Designing a minibinder against a cell wall assembly protein

The target is a cell wall assembly protein from Bacillota, or possibly one domain of it.

Target sequence: MEIIQNSILNPPSDERIIKIENYSHVKFPTAFIEFIKKSNGGIPVTNKFILSQNECVVERFLCILDNPKESELGDYDISVVLTQLDERLTDNGELIGDELIPFGALFGGDFVCLDYTVSQEPTICIWYHEESEELAPVIEKIADNINEFFEMLSE

Starting binder: SEYDGMTNEARVAALEAVRADLLRRQKEAENSGDLSAKNAKELAHIRRILGMVDDAFKLFAEPDTAKTMKLKANEFERIMFQYEVLIQ

Structure prediction before any mutation:
């Protein structure tokens, strides 16, 4: 996977990462944290993957920013995207409703997400946000883990 | 969580303070004359949080049971996160 170097933002503090994990009641995979620290908000050159015979194109990866409102790219911050997507994913009172953590913006308005709906070891899915409704997310599995997803990306 | 150990009385008081601040911010944004997409998005976010707070007051009016205590704590944390993102 190749990232446009001048698109990469400064890495977030560990405190900021932990805050988002605590809010969402998840632990991010080590590979995801390493990616964010190395390539925060980066635009992939290898930006395409095939899912169910459809070509999906990553616009850019989302970022974790210590101060999103102070950045021109604040709208790509994971916490900001989560608040803009503000859809309760389930009516099960035992769940928080933050079991889909977006980390990649697709052209067309959908997202690539860490999917915690089944396990604290997340799979990777596409969230078809434009087709989703309150309590009825439309998702499709892409990969078993983030490294497998990154290997699917091509020019 | 940073909200562990709060009473429901303290949560309601915090939500009342959040509501008061959001009403002020709403009025400021509405009166600013700023027609930008950025201001429109902020107004939409303020209004969404205000709706969440009003619904939360209905939830907090329900009796405390094991189930409603968890729902109250979770909804409070969700609102506070939304508010923190807005005011950053």
């Amino acid at each position: 996977m190749e990232i446009i170097q001048n698109s990469i933002l400064n890495p977030p503090s560990d405190e900021r990462i932990i805050k988002i994990e605590n809010y969402s009641h998840v632990k991010f995979p080590t590979a995801f944290i390493e990616f964010i620290k190395k390539s925060n908000g980066g635009i992939p050159v290898t930006n395409k993957f095939i899912l169910s015979q459809n070509e999906c194109v990553v616009e850019r990866f989302l970022c974790i920013l210590d101060n999103p409102k102070e950045s021109e790219l604040g709208d790509y911050d994971i916490s900001v995207v989560l608040t803009q997507l503000d859809e309760r994913l389930t009516d099960n009172g035992e769940l928080i409703g933050d079991e889909l953590i977006p980390f990649g913006a697709l052209f067309g308005g959908d997202f690539v997400c860490l999917d915690y709906t089944v396990s604290q070891e997340p799979t990777i899915c596409i969230w078809y946000h434009e087709e989703s409704e309150e309590l009825a997310p439309v998702i499709e599995k892409i990969a078993d883990n983030i490294n497998e997803f990154f290997e699917m990306l091509s020019e | 969580s940073e909200y562990d150990g709060m009473t429901n009385e303290a949560r309601v008081a915090a939500l009342e303070a959040v509501r008061a601040d959001l009403l002020r911010r709403q009025k400021e944004a509405e009166n600013s004359g700023d027609l930008s997409a950025k201001n429109a998005k902020e107004l939409a976010h303020i209004r969404r949080i205000l709706g969440m707070v009003d619904d939360a007051f209905k939830l907090f009016a329900e009796p405390d049971t094991a189930k409603t205590m968890k729902l109250k704590a979770n909804e409070f944390e969700r609102i506070m996160f939304q508010y923190e993102v807005l005011i950053q």

Every structure and binding outcome here is computed rather than measured.

Trial 1. Problem: What happens when the binder takes aspartate in place of Glu75, methionine in place of Arg78 and leucine in place of Val85, all on helix 3? Solution: Predicted binding is weaker, so the starting design remains the parent sequence, the best so far. The original residues make salt bridges to target Arg88 and Asp86 and pack against target Ser79, Val80 and Thr83. The variant has no reliable pose, and no single mutation can be blamed.

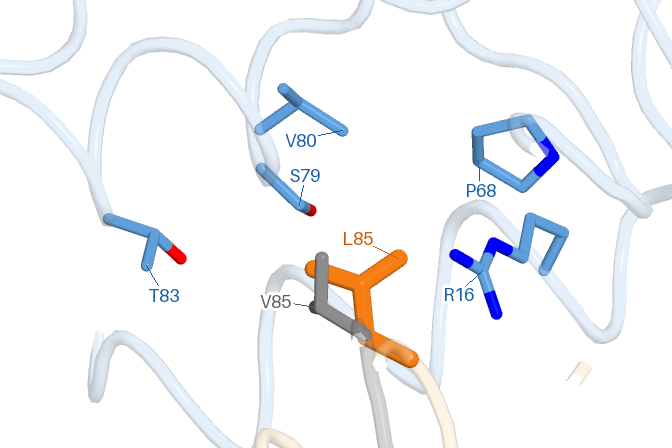
Leucine in place of binder Val85 near target Ser79, Val80 and Thr83, with the old side chain gray, the new one orange and target residues blue. Here and below, any dashes link polar atoms that lie close in one sampled model; a bond that most other predictions lack is treated as absent in the text.

Trial 2. Problem: How does the binder fare with phenylalanine in place of Asn74 and valine in place of Phe81, both on helix 3? Solution: It comes out behind in the prediction. Binder Asn74 rests against target Ile96, while the Phe81 ring covers target Tyr23, Ser79 and Thr83. Valine may be too short for that patch, though the variant cannot be placed well enough to tell.

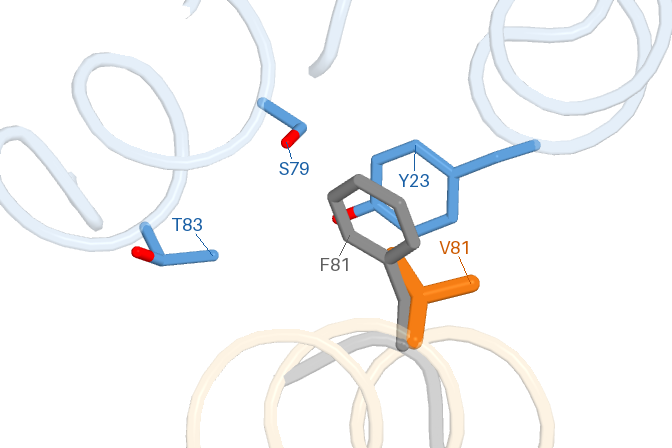
Valine in place of binder Phe81, laid onto the earlier pose beside target Tyr23, Ser79 and Thr83.

Trial 3. Problem: What does arginine in place of Glu42 do on the binder's helix 2? Solution: It weakens predicted binding. The glutamate only grazes target Lys69. A positive charge near that lysine could be unfavorable, but no dependable pose emerges to show it.

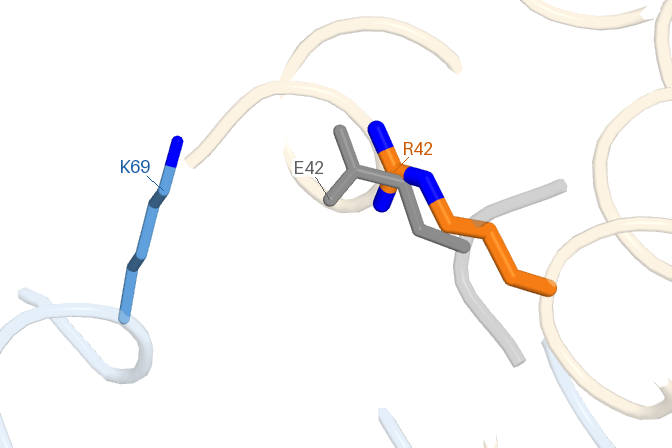
Arginine in place of binder Glu42, with target Lys69.

Trial 4. Problem: What about arginine in place of binder Asn74? Solution: The mutation comes out ahead in the prediction and joins the parent sequence. Where asparagine lies against target Ile96, arginine forms a salt bridge with target Asp98, packs against target Tyr23 and hydrogen-bonds to its backbone. Its length and positive charge appear to suit this site beside an acidic loop. Binder Glu2 also gains a salt bridge to target Lys19.

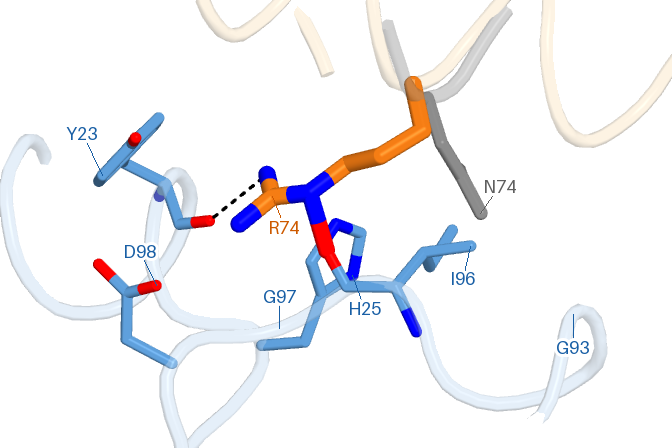
Arginine in place of binder Asn74, with target Tyr23, Ile96 and Asp98.

Trial 5. Problem: How does the binder respond to valine in place of Phe81 and isoleucine in place of Val85? Solution: Predicted binding is far weaker. In the parent sequence these positions together cover target Tyr23, Ser79, Val80, Leu82 and Thr83; the variant's placement is uncertain. Valine at binder position 81 again looks too small, although it has company in both trials.

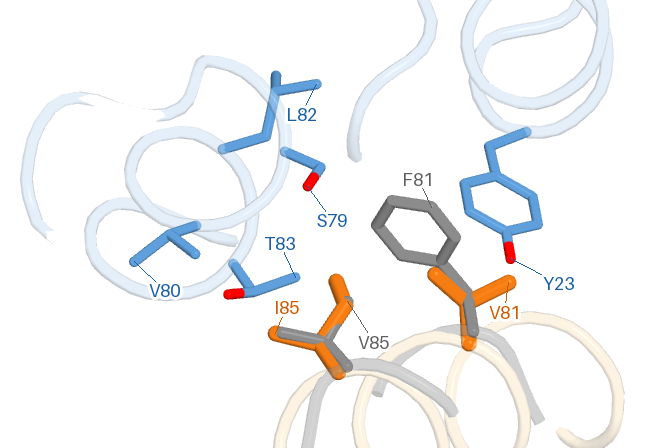
Valine in place of binder Phe81 and isoleucine in place of Val85, with target Tyr23, Val80 and Thr83.

Trial 6. Problem: What if the binder carries valine in place of Lys41, histidine in place of Lys70 and tyrosine in place of Val85? Solution: It falls far behind in the prediction. The lysines, on helices 2 and 3, pair with target Asp75 and Glu94 respectively. Losing their charges may hurt, and tyrosine may crowd the target helix around Val80, but there is no trustworthy pose to confirm either idea.

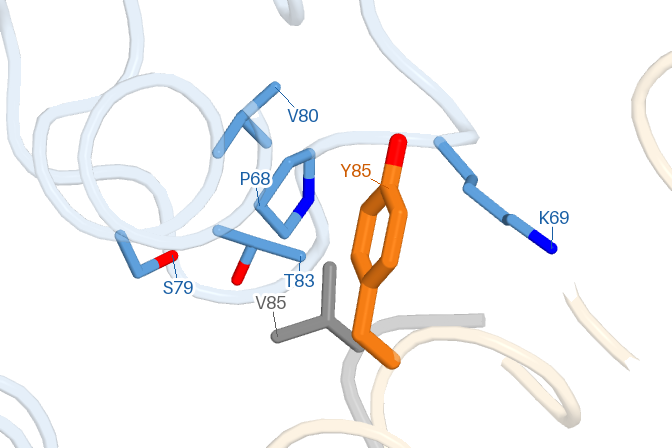
Tyrosine in place of binder Val85, with target Ser79, Val80 and Thr83.

Trial 7. Problem: What follows from leucine in place of binder Phe81 and tyrosine in place of neighboring Gln82? Solution: Predicted binding is far stronger, and both mutations enter the parent sequence. Tyrosine keeps glutamine's packing against target Thr83, adds packing against target Asp86, and hydrogen-bonds to that aspartate and the Thr83 backbone. Leucine retains only target Tyr23 from the phenylalanine's contacts, so tyrosine seems the likelier contributor, though it is not tested alone. The pose shifts too: binder Arg48 and Arg74 gain salt bridges to target Asp86 and Glu87 respectively, while Arg74 loses its hydrogen bond to target Tyr23.

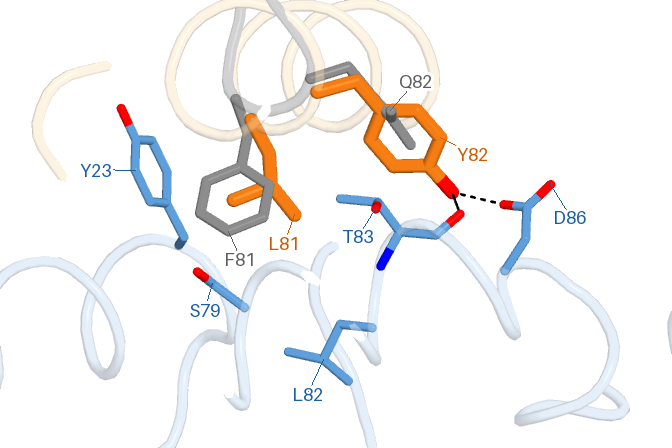
Leucine in place of binder Phe81 and tyrosine in place of Gln82, with target Tyr23, Thr83 and Asp86.

Trial 8. Problem: How does the binder do with histidine in place of Ser1, lysine in place of Arg11 and glutamine in place of Glu84? Solution: The prediction puts it far behind. Terminal Ser1 hardly meets the target, and Arg11 on helix 1 has no lasting contact. Glu84 on helix 3, however, makes a salt bridge to target Lys19 and a hydrogen bond to target Tyr23. Removing its charge is a plausible cause, though the variant's pose is unresolved.

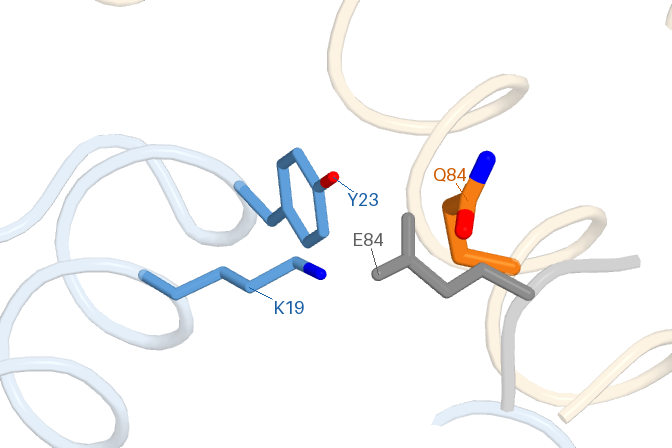
Glutamine in place of binder Glu84, with target Lys19 and Tyr23.

Trial 9. Problem: What is the effect of glutamine in place of Arg74 and valine in place of Leu86 on the binder's helix 3? Solution: Predicted binding is much weaker. The arginine pairs with target Glu87 and hydrogen-bonds to the target backbone at Gly93 and Leu95, whereas glutamine merely brushes target Glu94. Binder position 86 moves its packing from target Thr83 to Val80. The lost arginine network probably matters more.

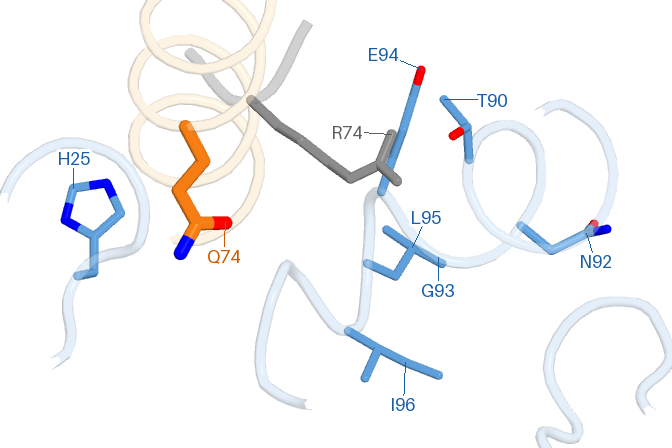
Glutamine in place of binder Arg74, with target Gly93, Glu94 and Leu95.

Trial 10. Problem: What comes of arginine in place of Met69 and asparagine in place of Arg74 on that same helix? Solution: The variant comes out far behind in the prediction, and no convincing pose is found. Binder Met69 has no regular partner on the target, so suspicion falls on giving up the reach and charge of Arg74.

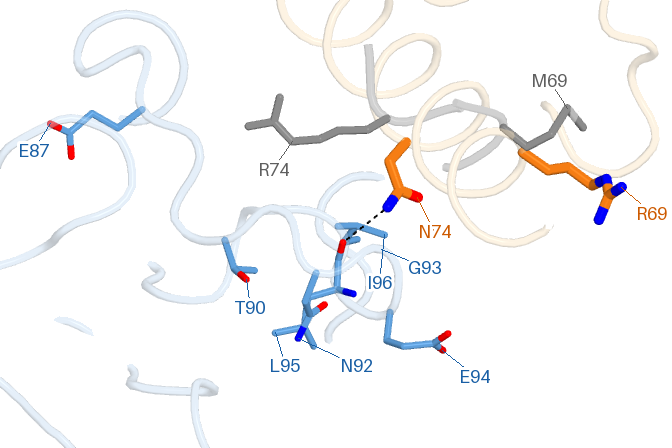
Arginine in place of binder Met69 and asparagine in place of Arg74, with target Glu87, Gly93 and Leu95.

Trial 11. Problem: Where do valine in place of Tyr3, in the opening loop, and arginine in place of Lys67, on helix 3, leave the binder? Solution: They leave it far behind in the prediction. Arg67 turns a glancing contact with target Glu94 into a salt bridge, but Val3 loses the ring's packing against target Tyr23. The pose shifts, and binder Arg74 leaves target Glu87 for Tyr23 and His25. The new salt bridge apparently cannot offset the other changes.

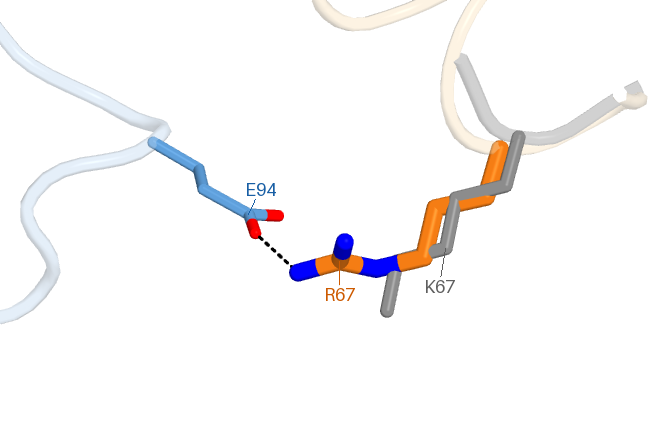
Arginine in place of binder Lys67 near target Glu94, with the old binder laid onto the new pose.

Trial 12. Problem: What happens with tyrosine in place of Thr68 and arginine in place of Glu77 on the binder's helix 3? Solution: Predicted binding is weaker. Position 68 makes no consistent contact either way. Position 77 trades a hydrogen bond to target His25 and packing against Ile96 for packing against target Tyr23, and binder Arg74 loses its salt bridge to target Glu87. A second arginine one helical turn away may disturb it.

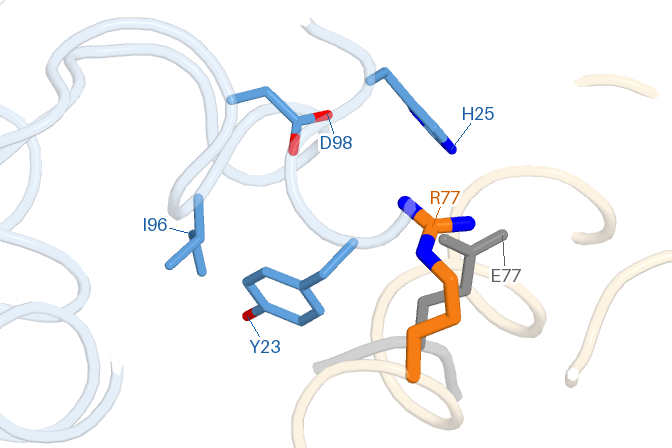
Arginine in place of binder Glu77, with target Tyr23, His25 and Ile96.

Trial 13. Problem: How does the binder fare with arginine in place of Lys70, phenylalanine in place of Leu81 and valine in place of terminal Gln88? Solution: It comes out ahead in the prediction and becomes the parent sequence. Arg70 forms a salt bridge with target Glu94, which the lysine only skims. The restored Phe81 reaches beyond target Tyr23 to Ser79, Leu82 and Thr83, while Val88 gives up a faint contact with target Lys69. Binder Arg74 returns from target Glu87 to Tyr23 and Asp98. Fuller packing and the added charge pair may both help.

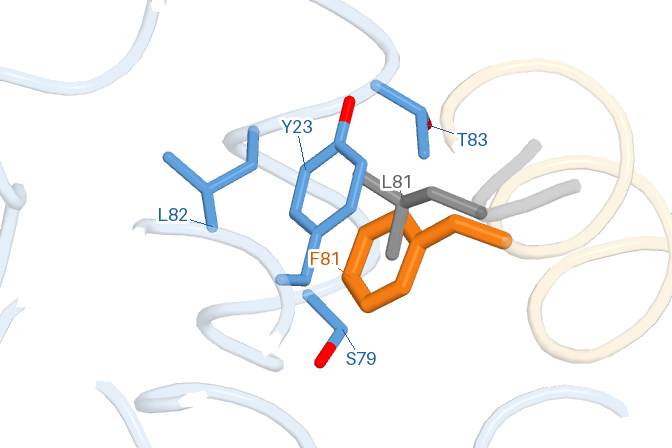
Phenylalanine in place of binder Leu81, with target Tyr23, Ser79, Leu82 and Thr83.

Trial 14. Problem: What if the binder has serine in place of Lys38, arginine in place of Glu42 and glutamine in place of Arg70? Solution: Predicted binding is about the same, and the parent sequence stays. Salt bridges to target Glu70, Lys69 and Glu94 all disappear. Binder Arg25 no longer sits near the like charge of target Lys69, which may compensate, but the contacts do not fully explain the tie.

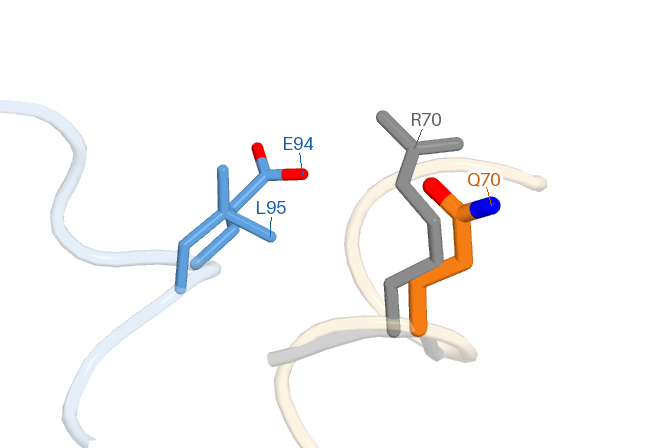
Glutamine in place of binder Arg70, with target Glu94 and Leu95.

Trial 15. Problem: What does glutamine in place of binder Arg74 do on its own? Solution: Predicted binding is far weaker. The salt bridge to target Asp98 and the contacts with target Tyr23 give way to a light touch on target Gly93 and Leu95. Binder Leu71 also loses its packing against target Glu94. A shorter, neutral side chain seems unable to do arginine's job.

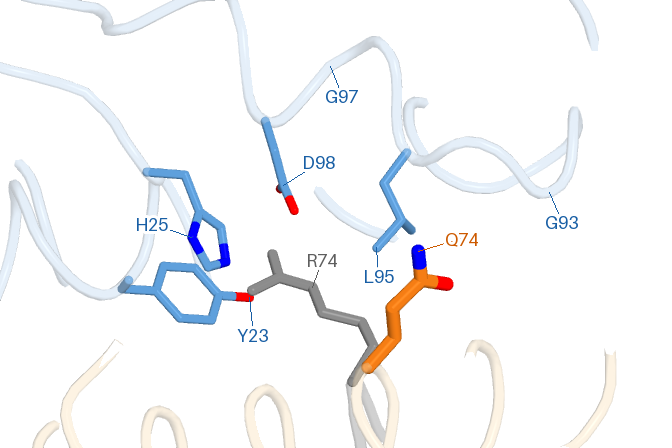
Glutamine in place of binder Arg74, with target Tyr23, Gly93, Leu95 and Asp98.

The best design comes from trial 13 and is far ahead of the start in the prediction. It carries Arg70, Arg74, Tyr82 and Val88 as its mutations.

Final binder: SEYDGMTNEARVAALEAVRADLLRRQKEAENSGDLSAKNAKELAHIRRILGMVDDAFKLFAEPDTAKTMRLKAREFERIMFYYEVLIV

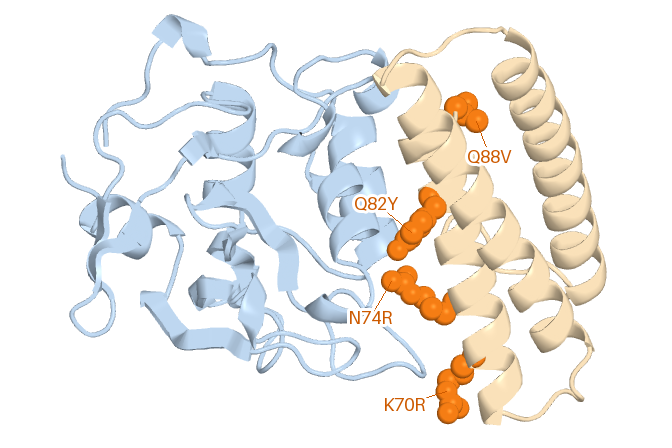
The final complex, with the target pale blue, the binder pale orange and side chains that differ from the start as orange spheres.

The predictions favor an interface carried by the binder's helix 3. The clearest preference is arginine at position 74, long and charged enough to reach target Asp98 or Glu87. Around target Tyr23 and Thr83, they favor a large hydrophobic residue at binder position 81, phenylalanine or leucine, beside a tyrosine at 82 that both packs and hydrogen-bonds.

With less certainty, since these positions change only alongside others, they favor keeping binder Val85 compact, Glu77 and Glu84 acidic opposite target His25 and Lys19, and Lys41 and Arg78 basic opposite target Asp75 and Asp86. The salt bridges from binder positions 38, 42 and 70 appear dispensable as a group. The main thing to avoid is a neutral amide at binder position 74, followed more tentatively by valine at 81, extra bulk at 85 and the loss of the ring at Tyr3.